The target is a ribosomal protein S18 acetylase RimI-like enzyme from Kineosporiaceae.

Target sequence: MSVLRPAVPDDAPALAAVHVAGWRAGYRGLVRDDYLDALDPSAREARWRTTASGPDGVLVVEEDGALVALCAFGPCRDDDLPDEAGEVRSLYVLPEHWGTGVGGRLLAAATAELLAVGADEPPVLWALTGNTRARRFYERRGWHPDGTTRVVERAELDGVPAVTFPEVRHRLTAAGAQE

Starting nanobody, numbered sequentially along its chain: EVQLVESGGGLVQPGGSLRLSCAASGFSFSENNFIHWVRRAPGKGEELVARISTFFKRTYYADSVKGRFTISADISKNTAYLQMNSLRVEDTAVYYCARSVTPSLNVNDLSYIDHWGQGTLVTVSS

Predicted structure:
């Protein structure tokens, strides 16, 4: 049985697990293997507990009582856009649930929350430049590159050097909200 | 079965206040839903007055009521409210509570509403 619902703070261990599993599966070949292998879900629990307790949003899909996907969203943090535009900050689906529609359901629900305030500027998301699977997923759903790029750094993990990777910003168009 | 039951309508003088309630059953506010207050004044079409996401509490208000009306949602009571202050004669209308699950890109597009309450009459008159 599949349930889409808001996350609660007690979900933090499962959120951390989905987050790490999503990185490991989704970024293989894009982020160094030693970095991906060094990720520790337990190190991320406190952050997820704070996020799930805060004013920003986290939605999850639960299958048979287990979290299989998450989407985090909130105010836009980019300097060139108003906060009210909104941002999809994370979308992770366990690999066994890829191609089942779970990601699309989460994206649509998070988008609905971002659009609820009636802002003039469309919301944003960032995708790794080389992540063609994710970018195709977003583009089919009306999210298109707006020409803005950045390079993201993630801090070193205990004995494993930092990683950097390029990202492309996407904006939602009116037509794509229908998908 | 989803049901929405409005209450709190009545007769009030200009400048007065009323609080409308919308008790929901058949779904939980702890899920991701949107509750709308829509009004229909005599001789006019339907106007979205306010909208709230029930869990995340994101709100929208029509310009005609901004600063005077406040929408809220109480998850534990599965009930939404519309606090209407500084009422004017032109606020006279039947007020409907309504639900959607699917978002609408256009805030004025009411075609995404899947359930309506019966409505409650608000009359603002001397």
């Amino acid at each position: 049985m599949s349930v889409l619902r808001p996350a609660v703070p007690d979900d933090a261990p499962a959120l951390a697990a989905v987050h790490v599993a999503g990185w490991r599966a989704g970024y293989r070949g894009l982020v160094r293997d030693d970095y991906l292998d060094a990720l520790d879900p337990s190190a991320r629990e406190a952050r997820w507990r704070t996020t799930a307790s805060g004013p920003d949003g986290v939605l999850v899909v639960e299958e048979d009582g287990a979290l299989v996907a998450l989407c985090a969203f909130g105010p836009c943090r980019d300097d060139d856009l108003p906060d009210e535009a909104g941002e999809v900050r994370s979308l992770y689906v366990l690999p066994e649930h890829w191609g089942t529609g779970v990601g699309g359901r989460l994206l649509a629900a998070a988008t609905a929350e971002l659009l609820a305030v009636g802002a003039d500027e469309p919301p944003v998301l960032w995708a790794l430049t080389g992540n063609t699977r994710a970018r195709r997923f977003y583009e089919r759903r009306g999210w298109h590159p707006d020409g803005t790029t950045r390079v993201v750094e993630r801090a070193e993990l205990d004995g494993v050097p930092a990683v950097t990777f390029p990202e492309v910003r996407h904006r939602l168009t009116a037509a794509g909200a229908q998908e | 079965e989803v049901q929405l039951v409005e209450s709190g309508g009545g007769l009030v003088q200009p400048g007065g206040s009323l609080r409308l309630s919308c008790a929901a059953s058949g779904f939980s506010f702890s899920e991701n839903n949107f509750i709308h207050w829509v009004r229909r004044a005599p001789g006019k079409g339907e106007e979205l007055v306010a909208r709230i996401s029930t869990f995340f509490k994101r709100t929208y208000y029509a310009d005609s009521v901004k600063g005077r009306f406040t929408i809220s949602a109480d998850i534990s009571k599965n009930t939404a409210y519309l606090q209407m202050n500084s009422l004017r004669v032109e606020d006279t209308a039947v007020y409907y509570c309504a639900r959607s699950v699917t978002p609408s890109l256009n805030v004025n597009d009411l075609s995404y509403i899947d359930h309506w309450g019966q409505g409650t009459l608000v009359t603002v008159s001397s």

Every structure and binding effect described here is predicted by computation rather than measured.

The first trial changes the binder's F55 to glutamate, and for binding to the target, F55E is predicted to be very harmful. In the starting design, this CDR2 ring rests on target P6, whereas the variant cannot be placed reliably on the target. Aromatic rings pair well with proline, and a carboxylate is probably a poor substitute. The starting nanobody remains the working design.

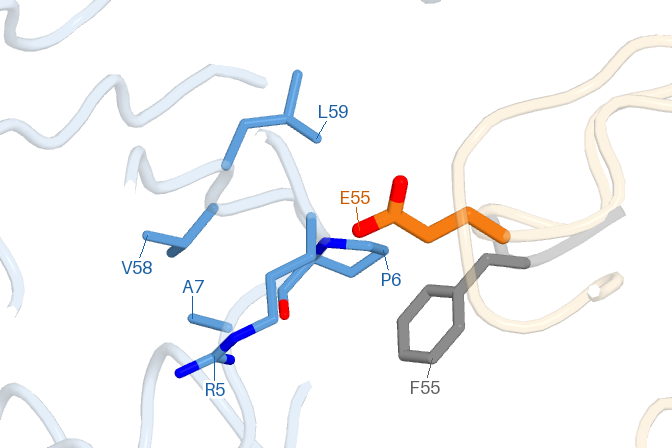
F55E laid onto the earlier pose, with the old side chain in gray, the new one in orange and target R5, P6, A7, V58 and L59 in blue. These views use one predicted model apiece and draw its polar contacts as dashes; only those that persist from model to model count as bonds in the text.

Taken alone, the R58L variant is predicted to bind far less tightly than the working design. R58, also in CDR2, lies against target F73, E113 and V117 and forms a salt bridge with E113. With leucine, no dependable binding mode emerges, which suggests that arginine's charge, its reach or both are needed.

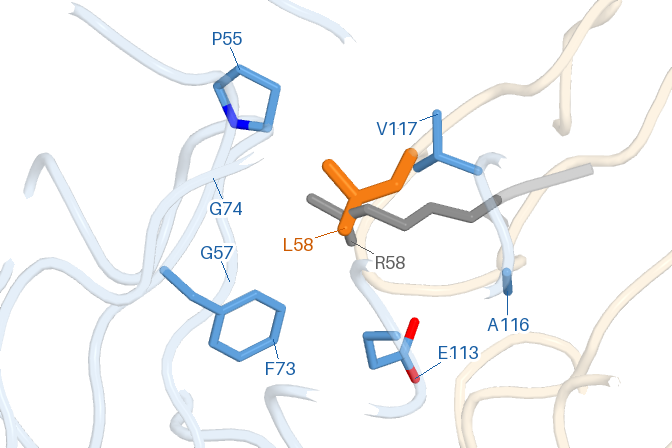
R58L near target F73, E113, A116 and V117.

With K57L, the binder is expected to bind much more tightly. Neither side chain makes a lasting contact with the target, so direct contacts do not explain the gain. Its CDR2 neighbor F55, however, now also reaches target L4 and L59, perhaps because leucine helps the loop settle differently. K57L enters the working design.

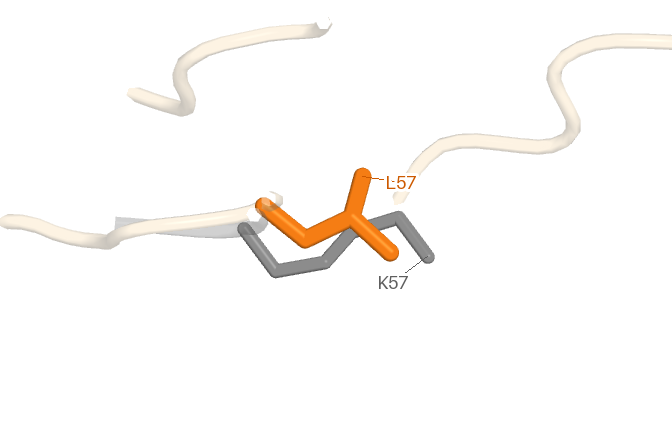
K57L, with no target residue close enough to be drawn.

For binding to the target, N32Q in CDR1 is predicted to be beneficial. Asparagine only grazes A109 and E113 on a target helix. Glutamine sits against A109 and hydrogen bonds both to its backbone and to E113. The extra methylene apparently brings the same amide group within bonding distance. N32Q is carried forward alongside K57L.

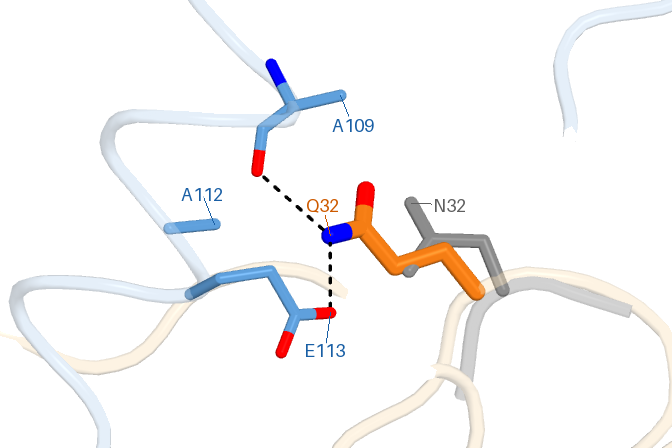
N32Q beside target A109, A112 and E113.

On its own, the F56M variant is modelled as binding less tightly than the working design. The CDR2 phenylalanine nestles among target P6, G57, L59, F73 and E113. Methionine loses the contact with L59 while keeping the others. A flexible chain probably fills this largely nonpolar site less well than a broad, rigid ring, so F56 stays.

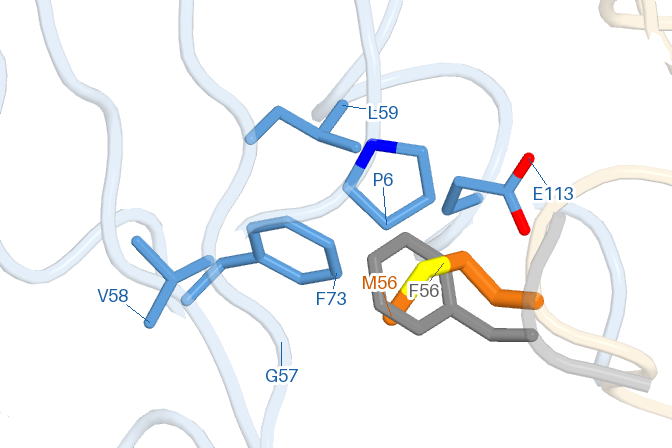
F56M among target P6, G57, L59, F73 and E113.

With R51S in CDR2, the binder is expected to bind less tightly. Arginine hydrogen bonds to the backbone of target L115 and A116 and leans on A116, while serine merely brushes A116. The binder's R58 also loses its packing against target E113, as does its P103 against target A116. Serine seems too short to reach the backbone at this end of the helix, and R51 is kept.

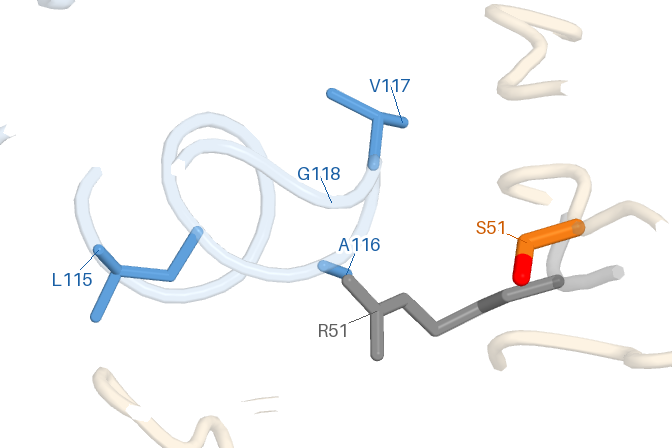
R51S near target L115, A116, V117 and G118.

For binding, F34R in CDR1 is computed to be very harmful. Phenylalanine covers target A112, E113 and A116, and the arginine variant has no trustworthy bound arrangement. Although E113 might look like a partner for a positive charge, the alanines form a nonpolar patch where burying one is probably costly.

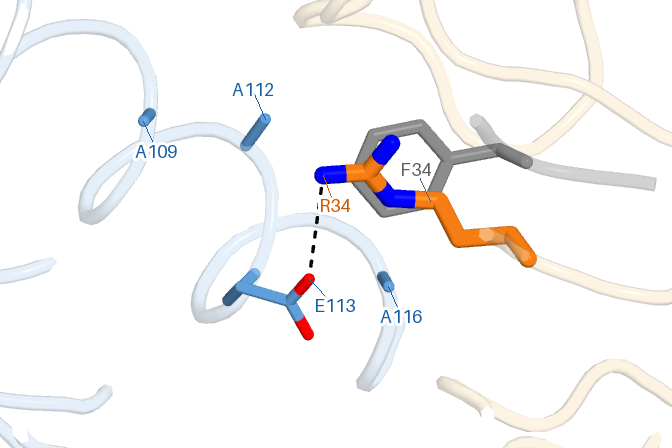
F34R facing target A109, A112, E113 and A116.

Taken alone, the Q32P variant is predicted to bind far more weakly than the working design. Glutamine's hydrogen bonds to target A109 and E113 disappear, and proline keeps no consistent contact. It cannot donate a hydrogen bond, and its ring may also distort CDR1.

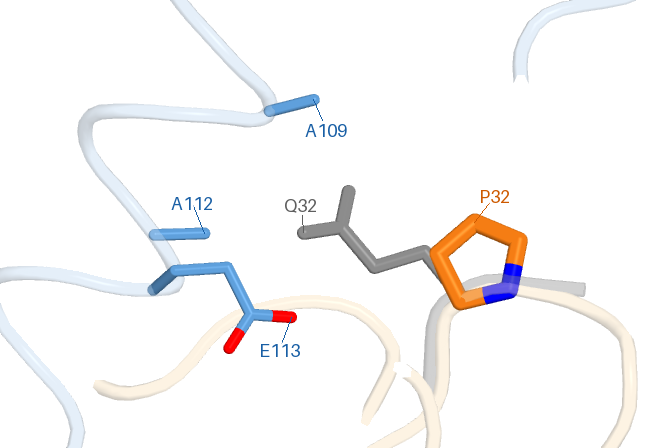
Q32P beside target A109, A112 and E113.

With Y112L in CDR3, the binder is expected to bind about as tightly as before. Tyrosine only skims target A177 and Q178, and leucine makes no persistent contact. There seems to be little to lose at this peripheral position, and the working design keeps its tyrosine.

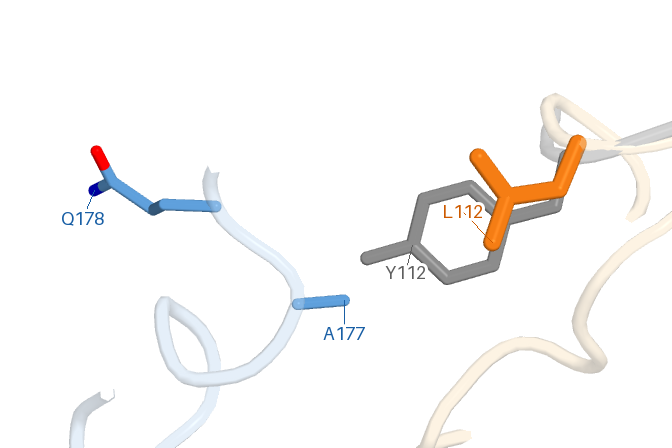
Binder change Y112L near target A177 and Q178.

For binding to the target, F34I is predicted to be largely inconsequential. Where the ring packs against target A112, E113 and A116, isoleucine touches only the alanines, and lightly. In CDR3, L105 gains a contact with target T173, while P103 loses one with target A116. Set beside F34R, this suggests that nonpolar character matters more here than the ring itself. F34 is retained.

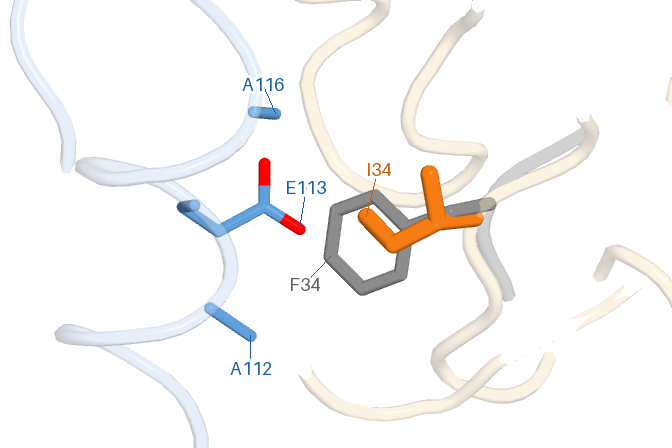
F34I facing target A112, E113 and A116.

By itself, the Q32R variant is modelled as binding less tightly than the working design. Arginine still lies against target A109 but loses the hydrogen bonds to its backbone and to E113, and the binder's V107 comes away from target G118. No salt bridge with E113 appears, so glutamine's geometry probably counts for more than an opposite charge nearby.

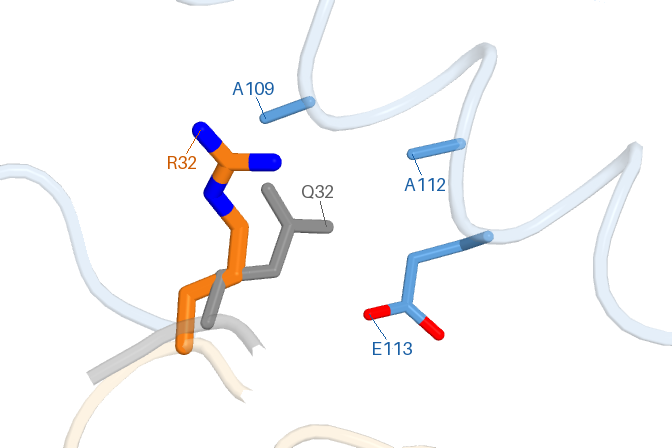
Q32R beside target A109, A112 and E113.

With F56E, the binder is expected to bind much less tightly. The ring that sits among target P6, G57, L59, F73 and E113 is gone, and the variant finds no convincing placement. Glutamate would likely have to shed water in a greasy site, next to the like charge of target E113.

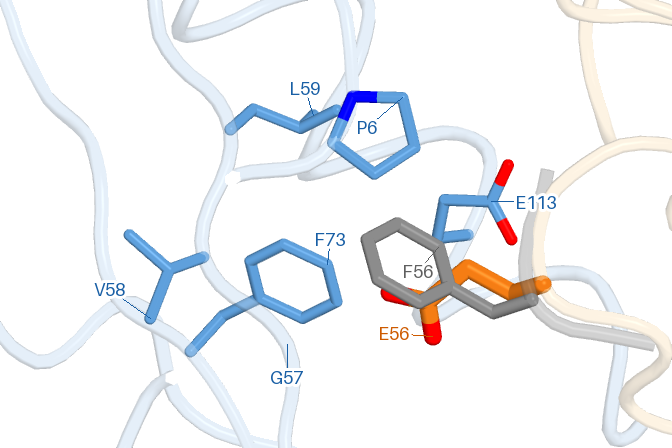
F56E laid onto the earlier pose, among target P6, G57, L59, F73 and E113.

For binding, R51Y is predicted to be harmful. Tyrosine preserves the packing and backbone hydrogen bond at target A116 but misses the bond to L115. The binder's R58 gains a hydrogen bond to the backbone of target P55 yet loses its packing against F73 and E113, and the binder's Y60 leaves target V117. A single hydroxyl apparently cannot replace arginine's several donors, and the ring may displace its neighbors.

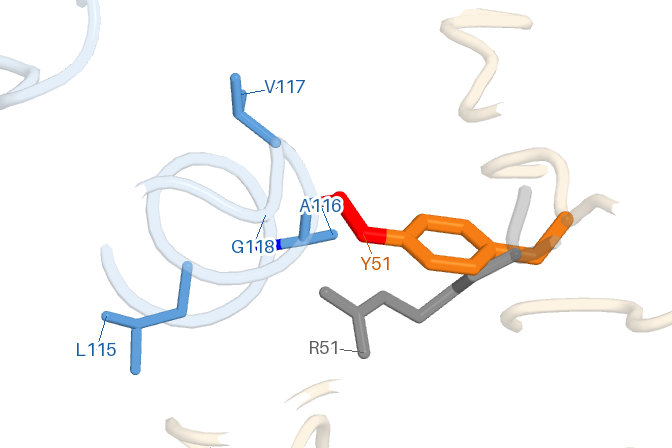
R51Y near target L115, A116, V117 and G118.

Taken alone, the V107I variant is predicted to bind about as tightly as the working design. This CDR3 valine rests on G118 in a target loop, and isoleucine makes only glancing contact there. The added carbon seems to find nothing useful to fill, and V107 stays.

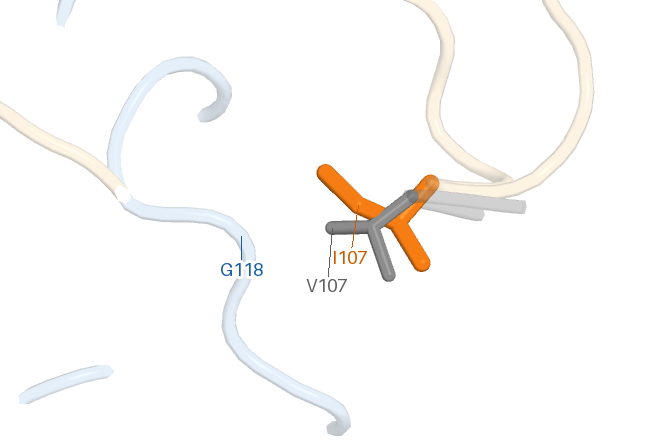
V107I next to target G118.

With P103L in CDR3, the binder is expected to bind more tightly. Proline contacts target A112, L115 and A116, and leucine keeps the last two. The binder's L105 gains contacts with target L172 and T173, while its V107 loses target G118. The benefit may therefore be indirect, with the removal of proline's backbone constraint letting the loop seat L105 better. P103L joins the working design.

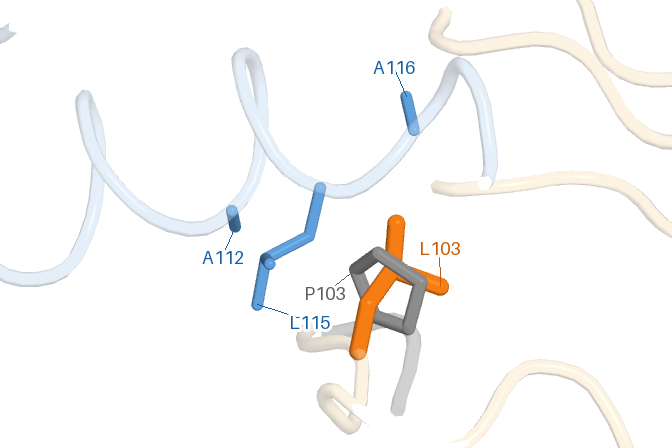
P103L beside target A112, L115 and A116.

For binding to the target, T102Y in CDR3 is computed to make little difference. Threonine just reaches target A112, whereas tyrosine lies against target Q178, and the binder's V107 regains target G118. Q178 is near the end of the chain and may be too mobile to offer much grip. The change is not kept.

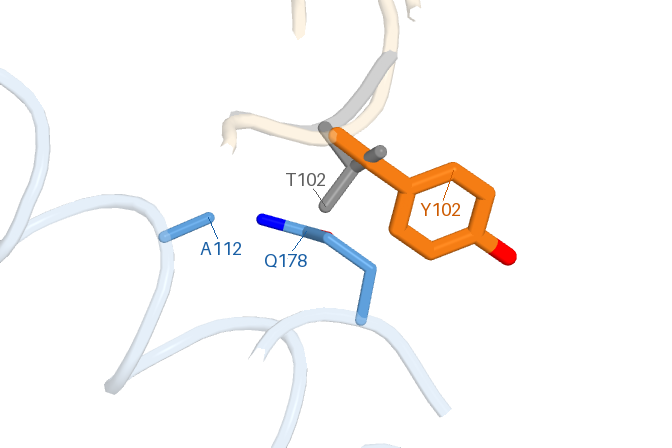
T102Y with target A112 and Q178.

Tried again, now with L103 in the binder, the R51S variant is predicted to bind far less tightly than the working design. The hydrogen bonds to the backbone of target L115 and A116 vanish, and serine holds no stable contact. Although binder V107 regains target G118, binder R58 loses its packing against target F73 and E113, and binder L105 loses target L172. R51 thus appears to support contacts in both CDR2 and CDR3, and it stays.

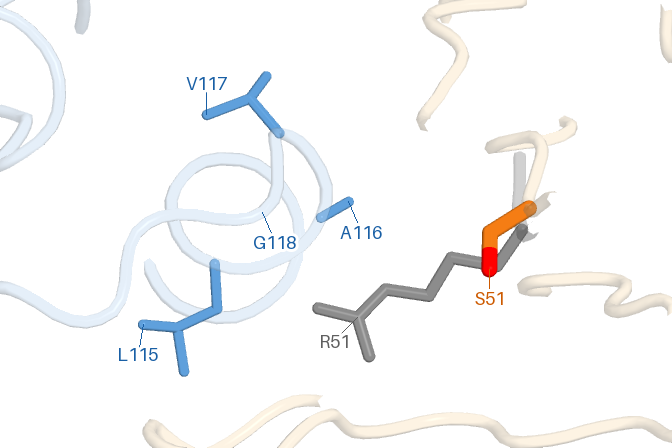
R51S in the design carrying L103, near target L115, A116, V117 and G118.

The best design overall combines N32Q, K57L and P103L. It is predicted to bind far more tightly than the starting nanobody, and its interface is modelled with confidence.

Final sequence: EVQLVESGGGLVQPGGSLRLSCAASGFSFSEQNFIHWVRRAPGKGEELVARISTFFLRTYYADSVKGRFTISADISKNTAYLQMNSLRVEDTAVYYCARSVTLSLNVNDLSYIDHWGQGTLVTVSS

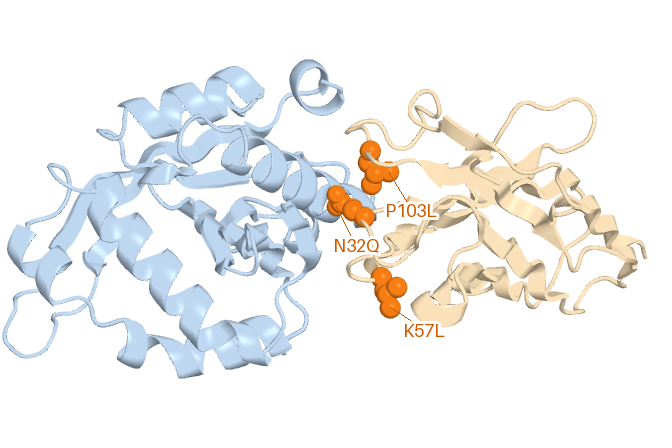
The whole final complex, with the target in pale blue, the binder in pale orange and the side chains changed by N32Q, K57L and P103L as orange spheres.

Against this target, the predictions favor a binder that grips the helix running through A109 to V117 and covers the nonpolar patch around P6, L59 and F73. On that patch they favor aromatic rings at binder positions 55 and 56. Along the helix they favor polar side chains of the appropriate reach: glutamine at 32 for target A109 and E113, arginine at 51 for the backbone of target L115 and A116, and arginine at 58 beside target F73 and E113. Binder position 34 suits a nonpolar side chain, with phenylalanine and isoleucine about equal. The binder's S53, Y60 and L105 also make contacts, but no trial tests them.

Leucine is favored at binder positions 57 and 103, probably through its effect on neighboring loop residues, while the changes tried at 102, 107 and 112 matter little. The predictions argue against glutamate at 55 or 56, methionine at 56, arginine at 34, proline or arginine at 32, serine or tyrosine at 51, and leucine at 58.